# Mutating a minibinder against an HNH nuclease domain-containing protein

The starting design is a helical minibinder of 69 residues that rests three helices against a loop-rich surface of its target, an HNH nuclease domain-containing protein.

Target sequence: MSGLVRNAGKTCSVNSCERPAHCKSMCQMHYLRLYKTGSLEAKSPLDRLSSKYMVDDSTGCWNWLAYINPDGYGMFKHKGMMTLAHKASYEILVKNVPDGFELDHLCHNRKCVNPKHLRVVTHTVNVWNRIKPVSSTGVMGVSVRESGKYRATLTRNGDVIFRKEFETLSEATAAVEKARYEFEGK

Starting binder: MSEEAIRRLYRVLSLQYEDAKDDPKMLAHLTNPDYIRNTAEIVAPLGFSPDDVRRHMHEFLRRMEALAQ

Modelled complex:
């Protein structure tokens, strides 16, 4: 039923809707929502968010189930726009993230939307963390020496702020993650 | 493969499709091998391999295309 409504040229009467009126002074979307659900109200952002992740009890991660972008981050339609799901989760459950700041995953799981696994960082700091190449060990900041030992290195602003060698990958990984947390947690 | 596991898989595929259906680039990305692998990680506890997810995603999208005509 295109353009044949008695209210031709009028817009939907629902607040903030710019769609053409279709039936009873409402666009087709709002009319069908009222007809099908009995309410013009959309689900709350929290309800929509909660339906799109699953908790992994072993890690505490909230793994996103809906669309994942090419960079591996979950996407969520929030306020009419496709946004990063972990940012939407943080802003719905914690607080707004100011301009010039972004969120980094403490769990290193890009699909996770658990706000407790996110930290607020400046854009400059986050760019530096992303520029670092993944080492041969698969752990950022951990490389293998010819001796077979593992070197954990953390640099910031061109300066080495932490460097130490360990017998195992697990030890070196823990050390660089602790150093990273302590530096950026201040 | 249980009927319940299949229903849970298709719920995940439906959630992803609903986000992607109006953007051709996002829709095309649903069958990207890395995307399929990521989805398979999500549904691995249900017993689905990456090949299972690839086949079901293609079948799901084929059905959605038919319904849109």

The target's Y67 lies at the center, surrounded by binder residues Q16, D19, A20, M26, L30 and Y35. Binder Q16 and D19 hydrogen-bond to the backbone of that loop, while D19 and E41 form salt bridges with target K52 and K111, respectively. All structures and binding effects here are computed, not measured. Mutations always refer to the binder.

## Y35A

What happens when Y35A removes an aromatic ring from helix 3?

Prediction: The mutation is computed to be strongly favorable. Y35 touches target Y67 and I68 and hydrogen-bonds to the I68 backbone, whereas alanine makes no lasting contact. However, binder H29 now reaches target Y67, and binder N38 reaches I68, suggesting that the ring keeps its neighbors from settling against the loop. Y35A is carried forward.

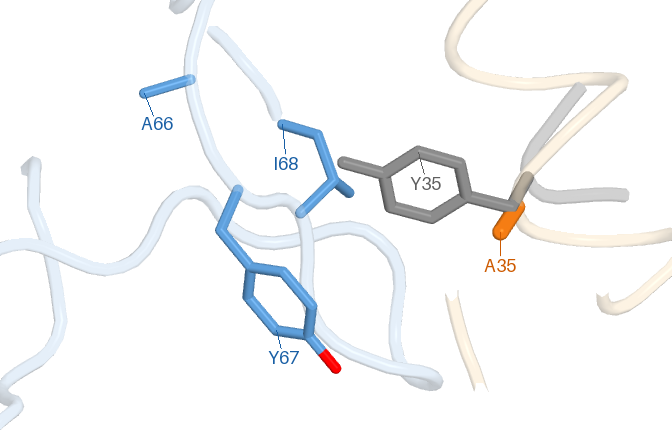
Y35A near target A66, Y67 and I68, with the old side chain gray, the new one orange and target residues blue. The close-ups each come from a single predicted structure, whose polar contacts are dashed; only those that persist from model to model count as bonds in the text.

## E18Q and K21I

Does it matter if E18Q and K21I remove two charges from helix 1?

Prediction: This variant ranks far worse than the best design so far. Neither position holds a target contact before or after, so the contacts do not explain the result.

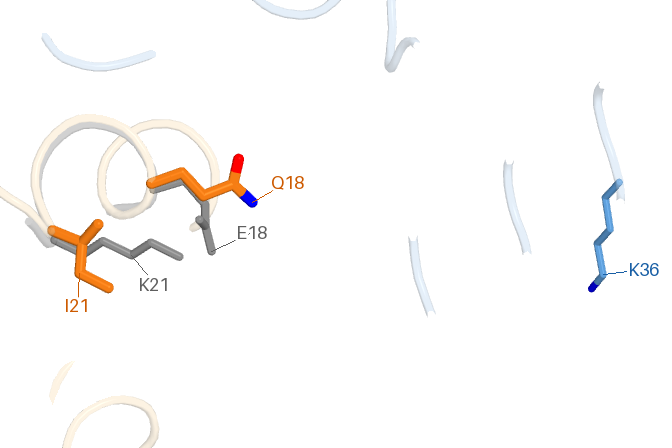
E18Q and K21I, shown with target K36.

## M1P and L46W

How does the binder fare with M1P at its N-terminus and L46W in helix 3?

Prediction: The pair is expected to help. Unlike leucine, the larger tryptophan reaches M54 on a target strand, while position 1 stays out of the interface. An aromatic ring against methionine is a plausible source of the gain, though neither mutation is tested alone. Both are kept.

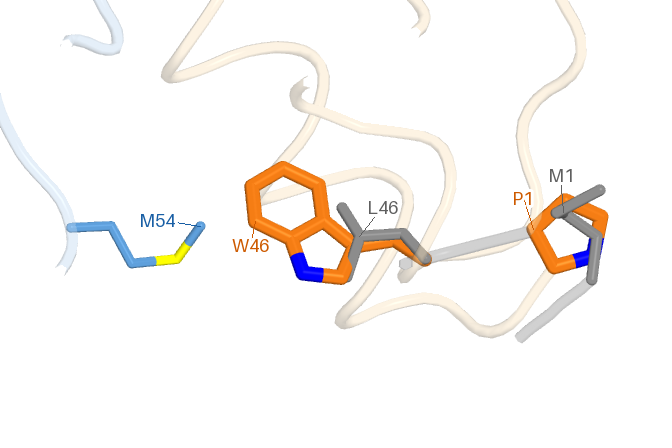
L46W and M1P, shown with target M54.

## D19I, M26W and I42G

What follows from changing three helices at once with D19I, M26W and I42G?

Prediction: Together they are predicted to destabilize the complex greatly. The variant cannot be placed reliably, so only the old contacts offer clues. Isoleucine cannot reproduce D19's polar bonds to target K52 and Y67, tryptophan may crowd Y67, and glycine has no side chain to cover target L65.

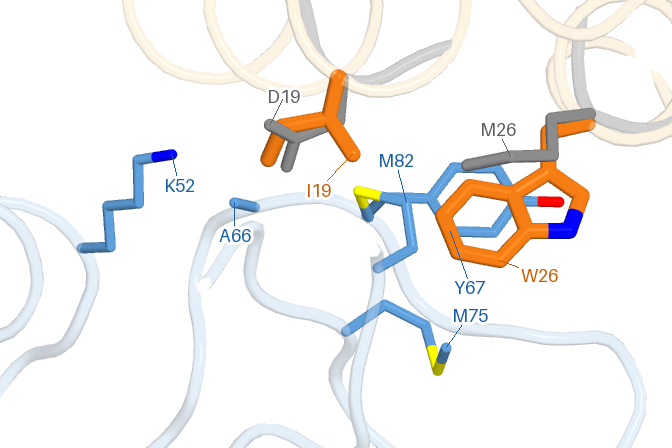
D19I and M26W laid onto the earlier design's pose, near target K52, Y67 and M82.

## E41L and I42K

Can helix 3 trade an acid for a nonpolar residue, E41L, and a nonpolar residue for a base, I42K?

Prediction: The trade is expected to hurt badly. No dependable binding arrangement emerges. Leucine cannot replace E41's salt bridge with target K111, and lysine would put a positive charge where I42 meets target L65, possibly repelling K111 too.

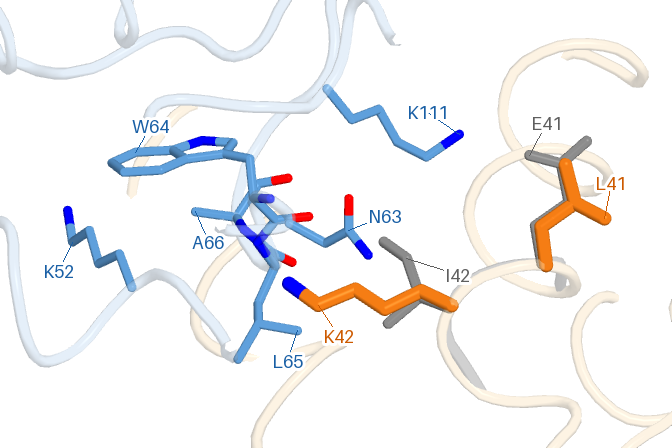
E41L and I42K superimposed on the earlier design's pose, near target L65 and K111.

## D19V and N38L

What if two polar interface residues become hydrophobic through D19V and N38L?

Prediction: The result is computed to be highly unfavorable. Valine still touches target Y67 and M82 but loses the K52 salt bridge and the hydrogen bond to the Y67 backbone. Leucine contacts target I68 as asparagine does, while binder I42 leaves target L65. Losing the aspartate's polar bonds is a likely cause, although N38L may contribute.

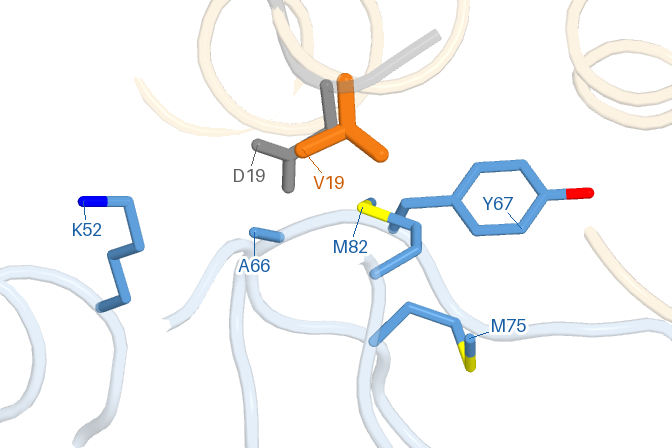
D19V among target K52, A66, Y67, M75 and M82.

## R11A and D19M

How does helix 1 respond to a shorter side chain, R11A, paired with a longer one, D19M?

Prediction: This combination ranks far worse. Methionine lies against target Y67, F76 and M82 but makes none of the aspartate's polar bonds, and alanine drops R11's hydrogen bond to the target S51 backbone. Binder Q16, H29 and I42 lose contacts as well. Added nonpolar contact at position 19 seems a poor substitute for a carboxylate.

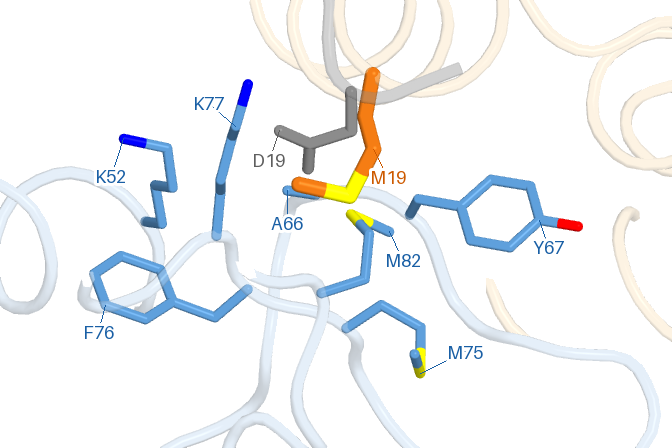
D19M with nearby target residues, including K52, Y67, F76 and M82.

## N32H

What does N32H do in a binder loop?

Prediction: It is predicted to be roughly neutral, and it is not kept. Neither side chain engages the target. Binder H29 loses its hydrogen bond to the target I68 backbone, which suggests that this bond matters little by itself.

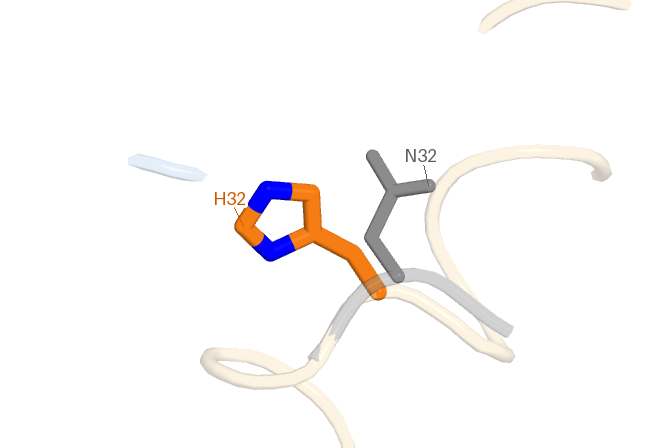
N32H, with no target residue near enough to draw.

## R11E, A20T and L30F

What comes of reversing a charge with R11E while adding bulk with A20T and L30F?

Prediction: The set is predicted to be strongly deleterious. Glutamate loses the bond to target S51. Threonine stays against target Y67, but phenylalanine fails to keep leucine's contact with that ring, and binder H29 separates from target P70. The space around Y67 may be too snug for these larger residues, though the charge reversal could also matter.

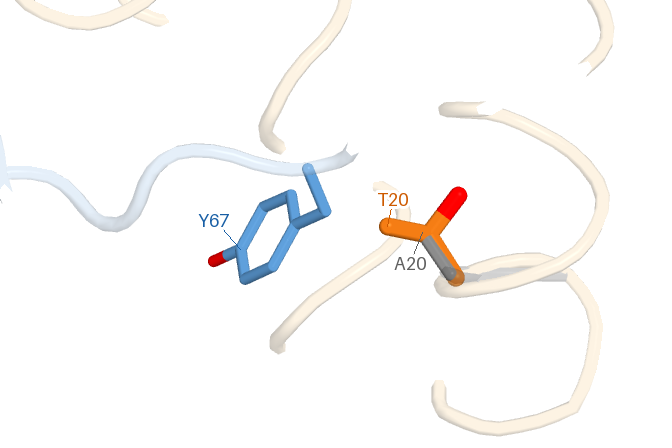
A20T beside target Y67, with the old binder laid onto the new pose.

## L15F and A20E

How do an aromatic ring, L15F, and an acid, A20E, suit helix 1?

Prediction: They are expected to hurt severely. The binder's placement becomes uncertain. Beforehand, L15 rests against target K52 and A66, and A20 against Y67, so the ring may lack room and the charge may be awkwardly buried.

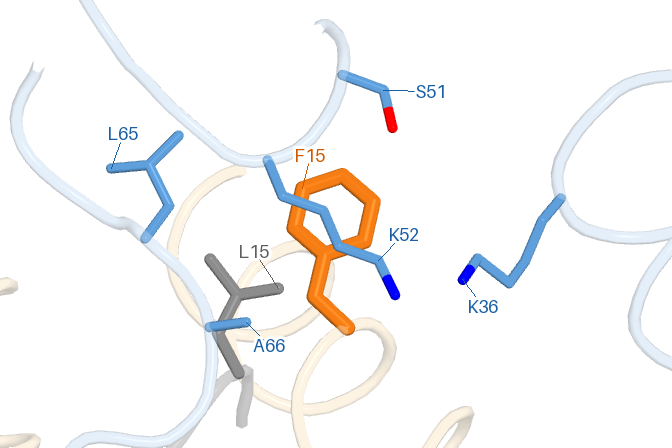
L15F with target K36, S51, K52, L65 and A66.

## L15E, E41Q and I42V

What is the effect of combining L15E with E41Q and I42V?

Prediction: The variant ranks much worse than the best design so far. Its position on the target is unresolved. Glutamate would bring charge to L15's nonpolar contact with target A66, glutamine cannot form a salt bridge with target K111, and valine may fall short of target L65. Any of these could contribute.

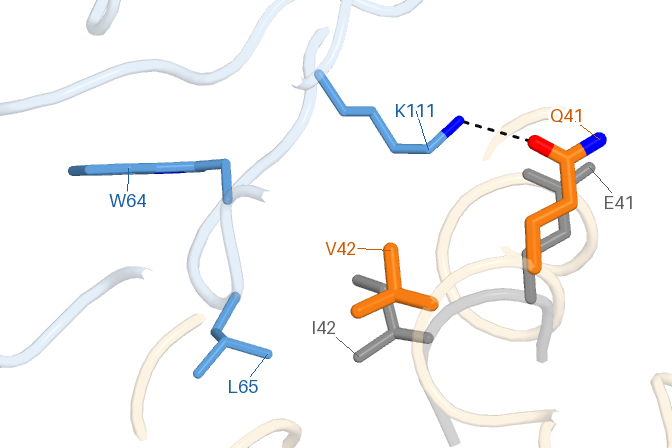
E41Q and I42V with target W64, L65 and K111.

## V12I, N38A and M64Q

Where do V12I in helix 1, N38A in helix 3 and M64Q in helix 4 leave the design?

Prediction: These mutations are predicted to stabilize the complex. Valine only grazes target L65, whereas isoleucine, one carbon larger, sits against it. Alanine gives up N38's contact with target I68 and just brushes K111, while position 64 stays clear of the target. Binder I42 gains contact with target N63, and binder Q16 loses a hydrogen bond to the A66 backbone. Better coverage of L65 may explain the gain, but no mutation is isolated. All three are carried forward.

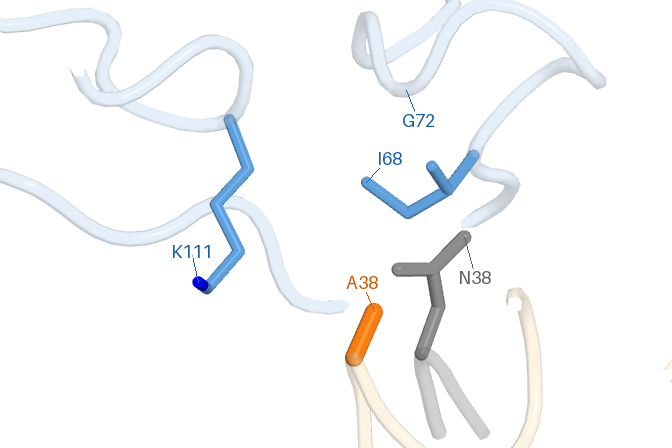
N38A with target I68, G72 and K111.

## R11A

What does R11A do on its own?

Prediction: It ranks about the same and is not adopted. The hydrogen bond to the target S51 backbone disappears, apparently at little cost. This points toward D19M as the main problem in the earlier pairing, although the surrounding design has since changed.

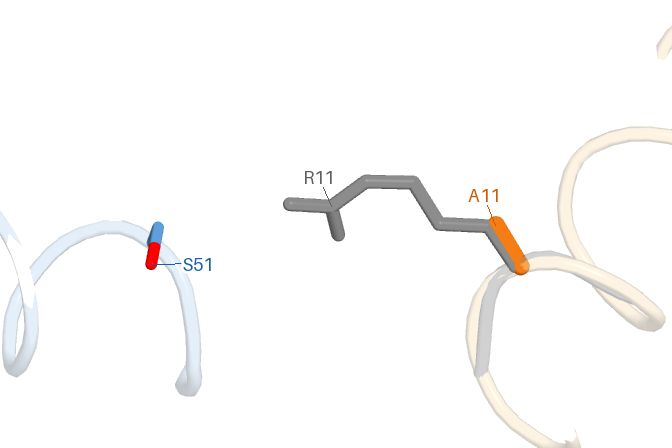
R11A beside target S51.

## Q16V, E41Q and I42E

What if Q16V removes an amide while E41Q and I42E move a negative charge along helix 3?

Prediction: The change is computed to be very unfavorable. The binder adopts a different pose. Position 16 leaves target L65 and A66 for H123, T124 and V127, and position 41 loses its salt bridge with target K111. The new E42 pairs with target R119 and touches V125. These contacts apparently cannot make up for those lost at the original site.

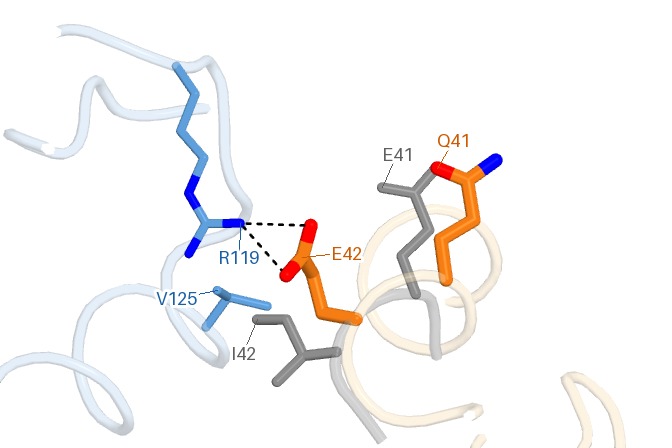
E41Q and I42E near target R119 and V125, with the old binder laid onto the new pose.

## Q16N and L30H

How do a shorter amide, Q16N, and a polar ring, L30H, compare with the residues they replace?

Prediction: The pair is predicted to be highly deleterious. No trustworthy pose is found. Asparagine may be too short to reach the target L65 backbone as Q16 does, and histidine may fit against target Y67 less well than leucine.

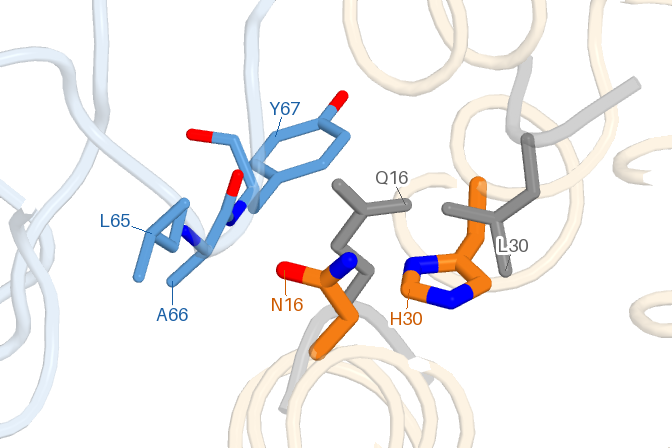
Q16N and L30H with target L65, A66 and Y67.

## The final design and what the target wants

The best design overall carries M1P, V12I, Y35A, N38A, L46W and M64Q. It ranks far better than the start, and its interface is predicted with confidence.

Final sequence: PSEEAIRRLYRILSLQYEDAKDDPKMLAHLTNPDAIRATAEIVAPWGFSPDDVRRHMHEFLRRQEALAQ

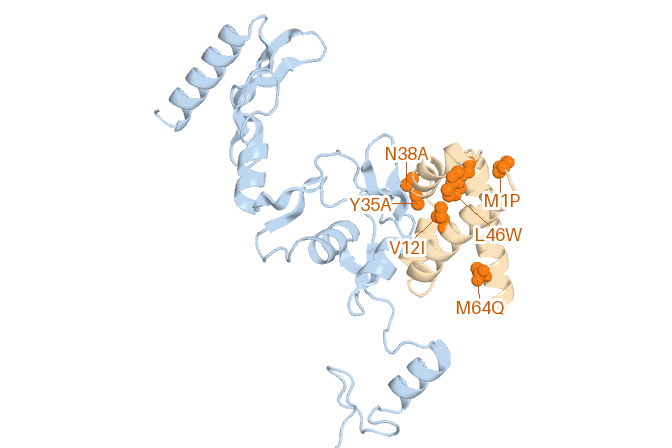
The whole final complex, with the target pale blue, the binder pale orange and side chains that differ from the start as orange spheres.

The predictions favor a binder that fits closely around the target loop from L65 to P70. Binder A20, M26, H29 and L30 enclose target Y67, while glutamine at 16 and aspartate at 19 hydrogen-bond to the loop's backbone. D19 keeps that bond in the final model, although its salt bridge with target K52 is absent there.

Around this center, the predictions favor aliphatic side chains at binder positions 12, 15 and 42 to cover target L65 and A66, an acid at 41 facing target K111, and probably a large aromatic at 46 against target M54. Alanine in place of tyrosine at 35 is the only gain traced to a single mutation, and arginine at 11 appears dispensable.

The changes to avoid are less certain, because they come from combined mutations. The predictions disfavor nonpolar residues at 19, replacing Q16 or E41, charge or reduced size at 42, and bulkier or more polar side chains at 15, 20 and 30.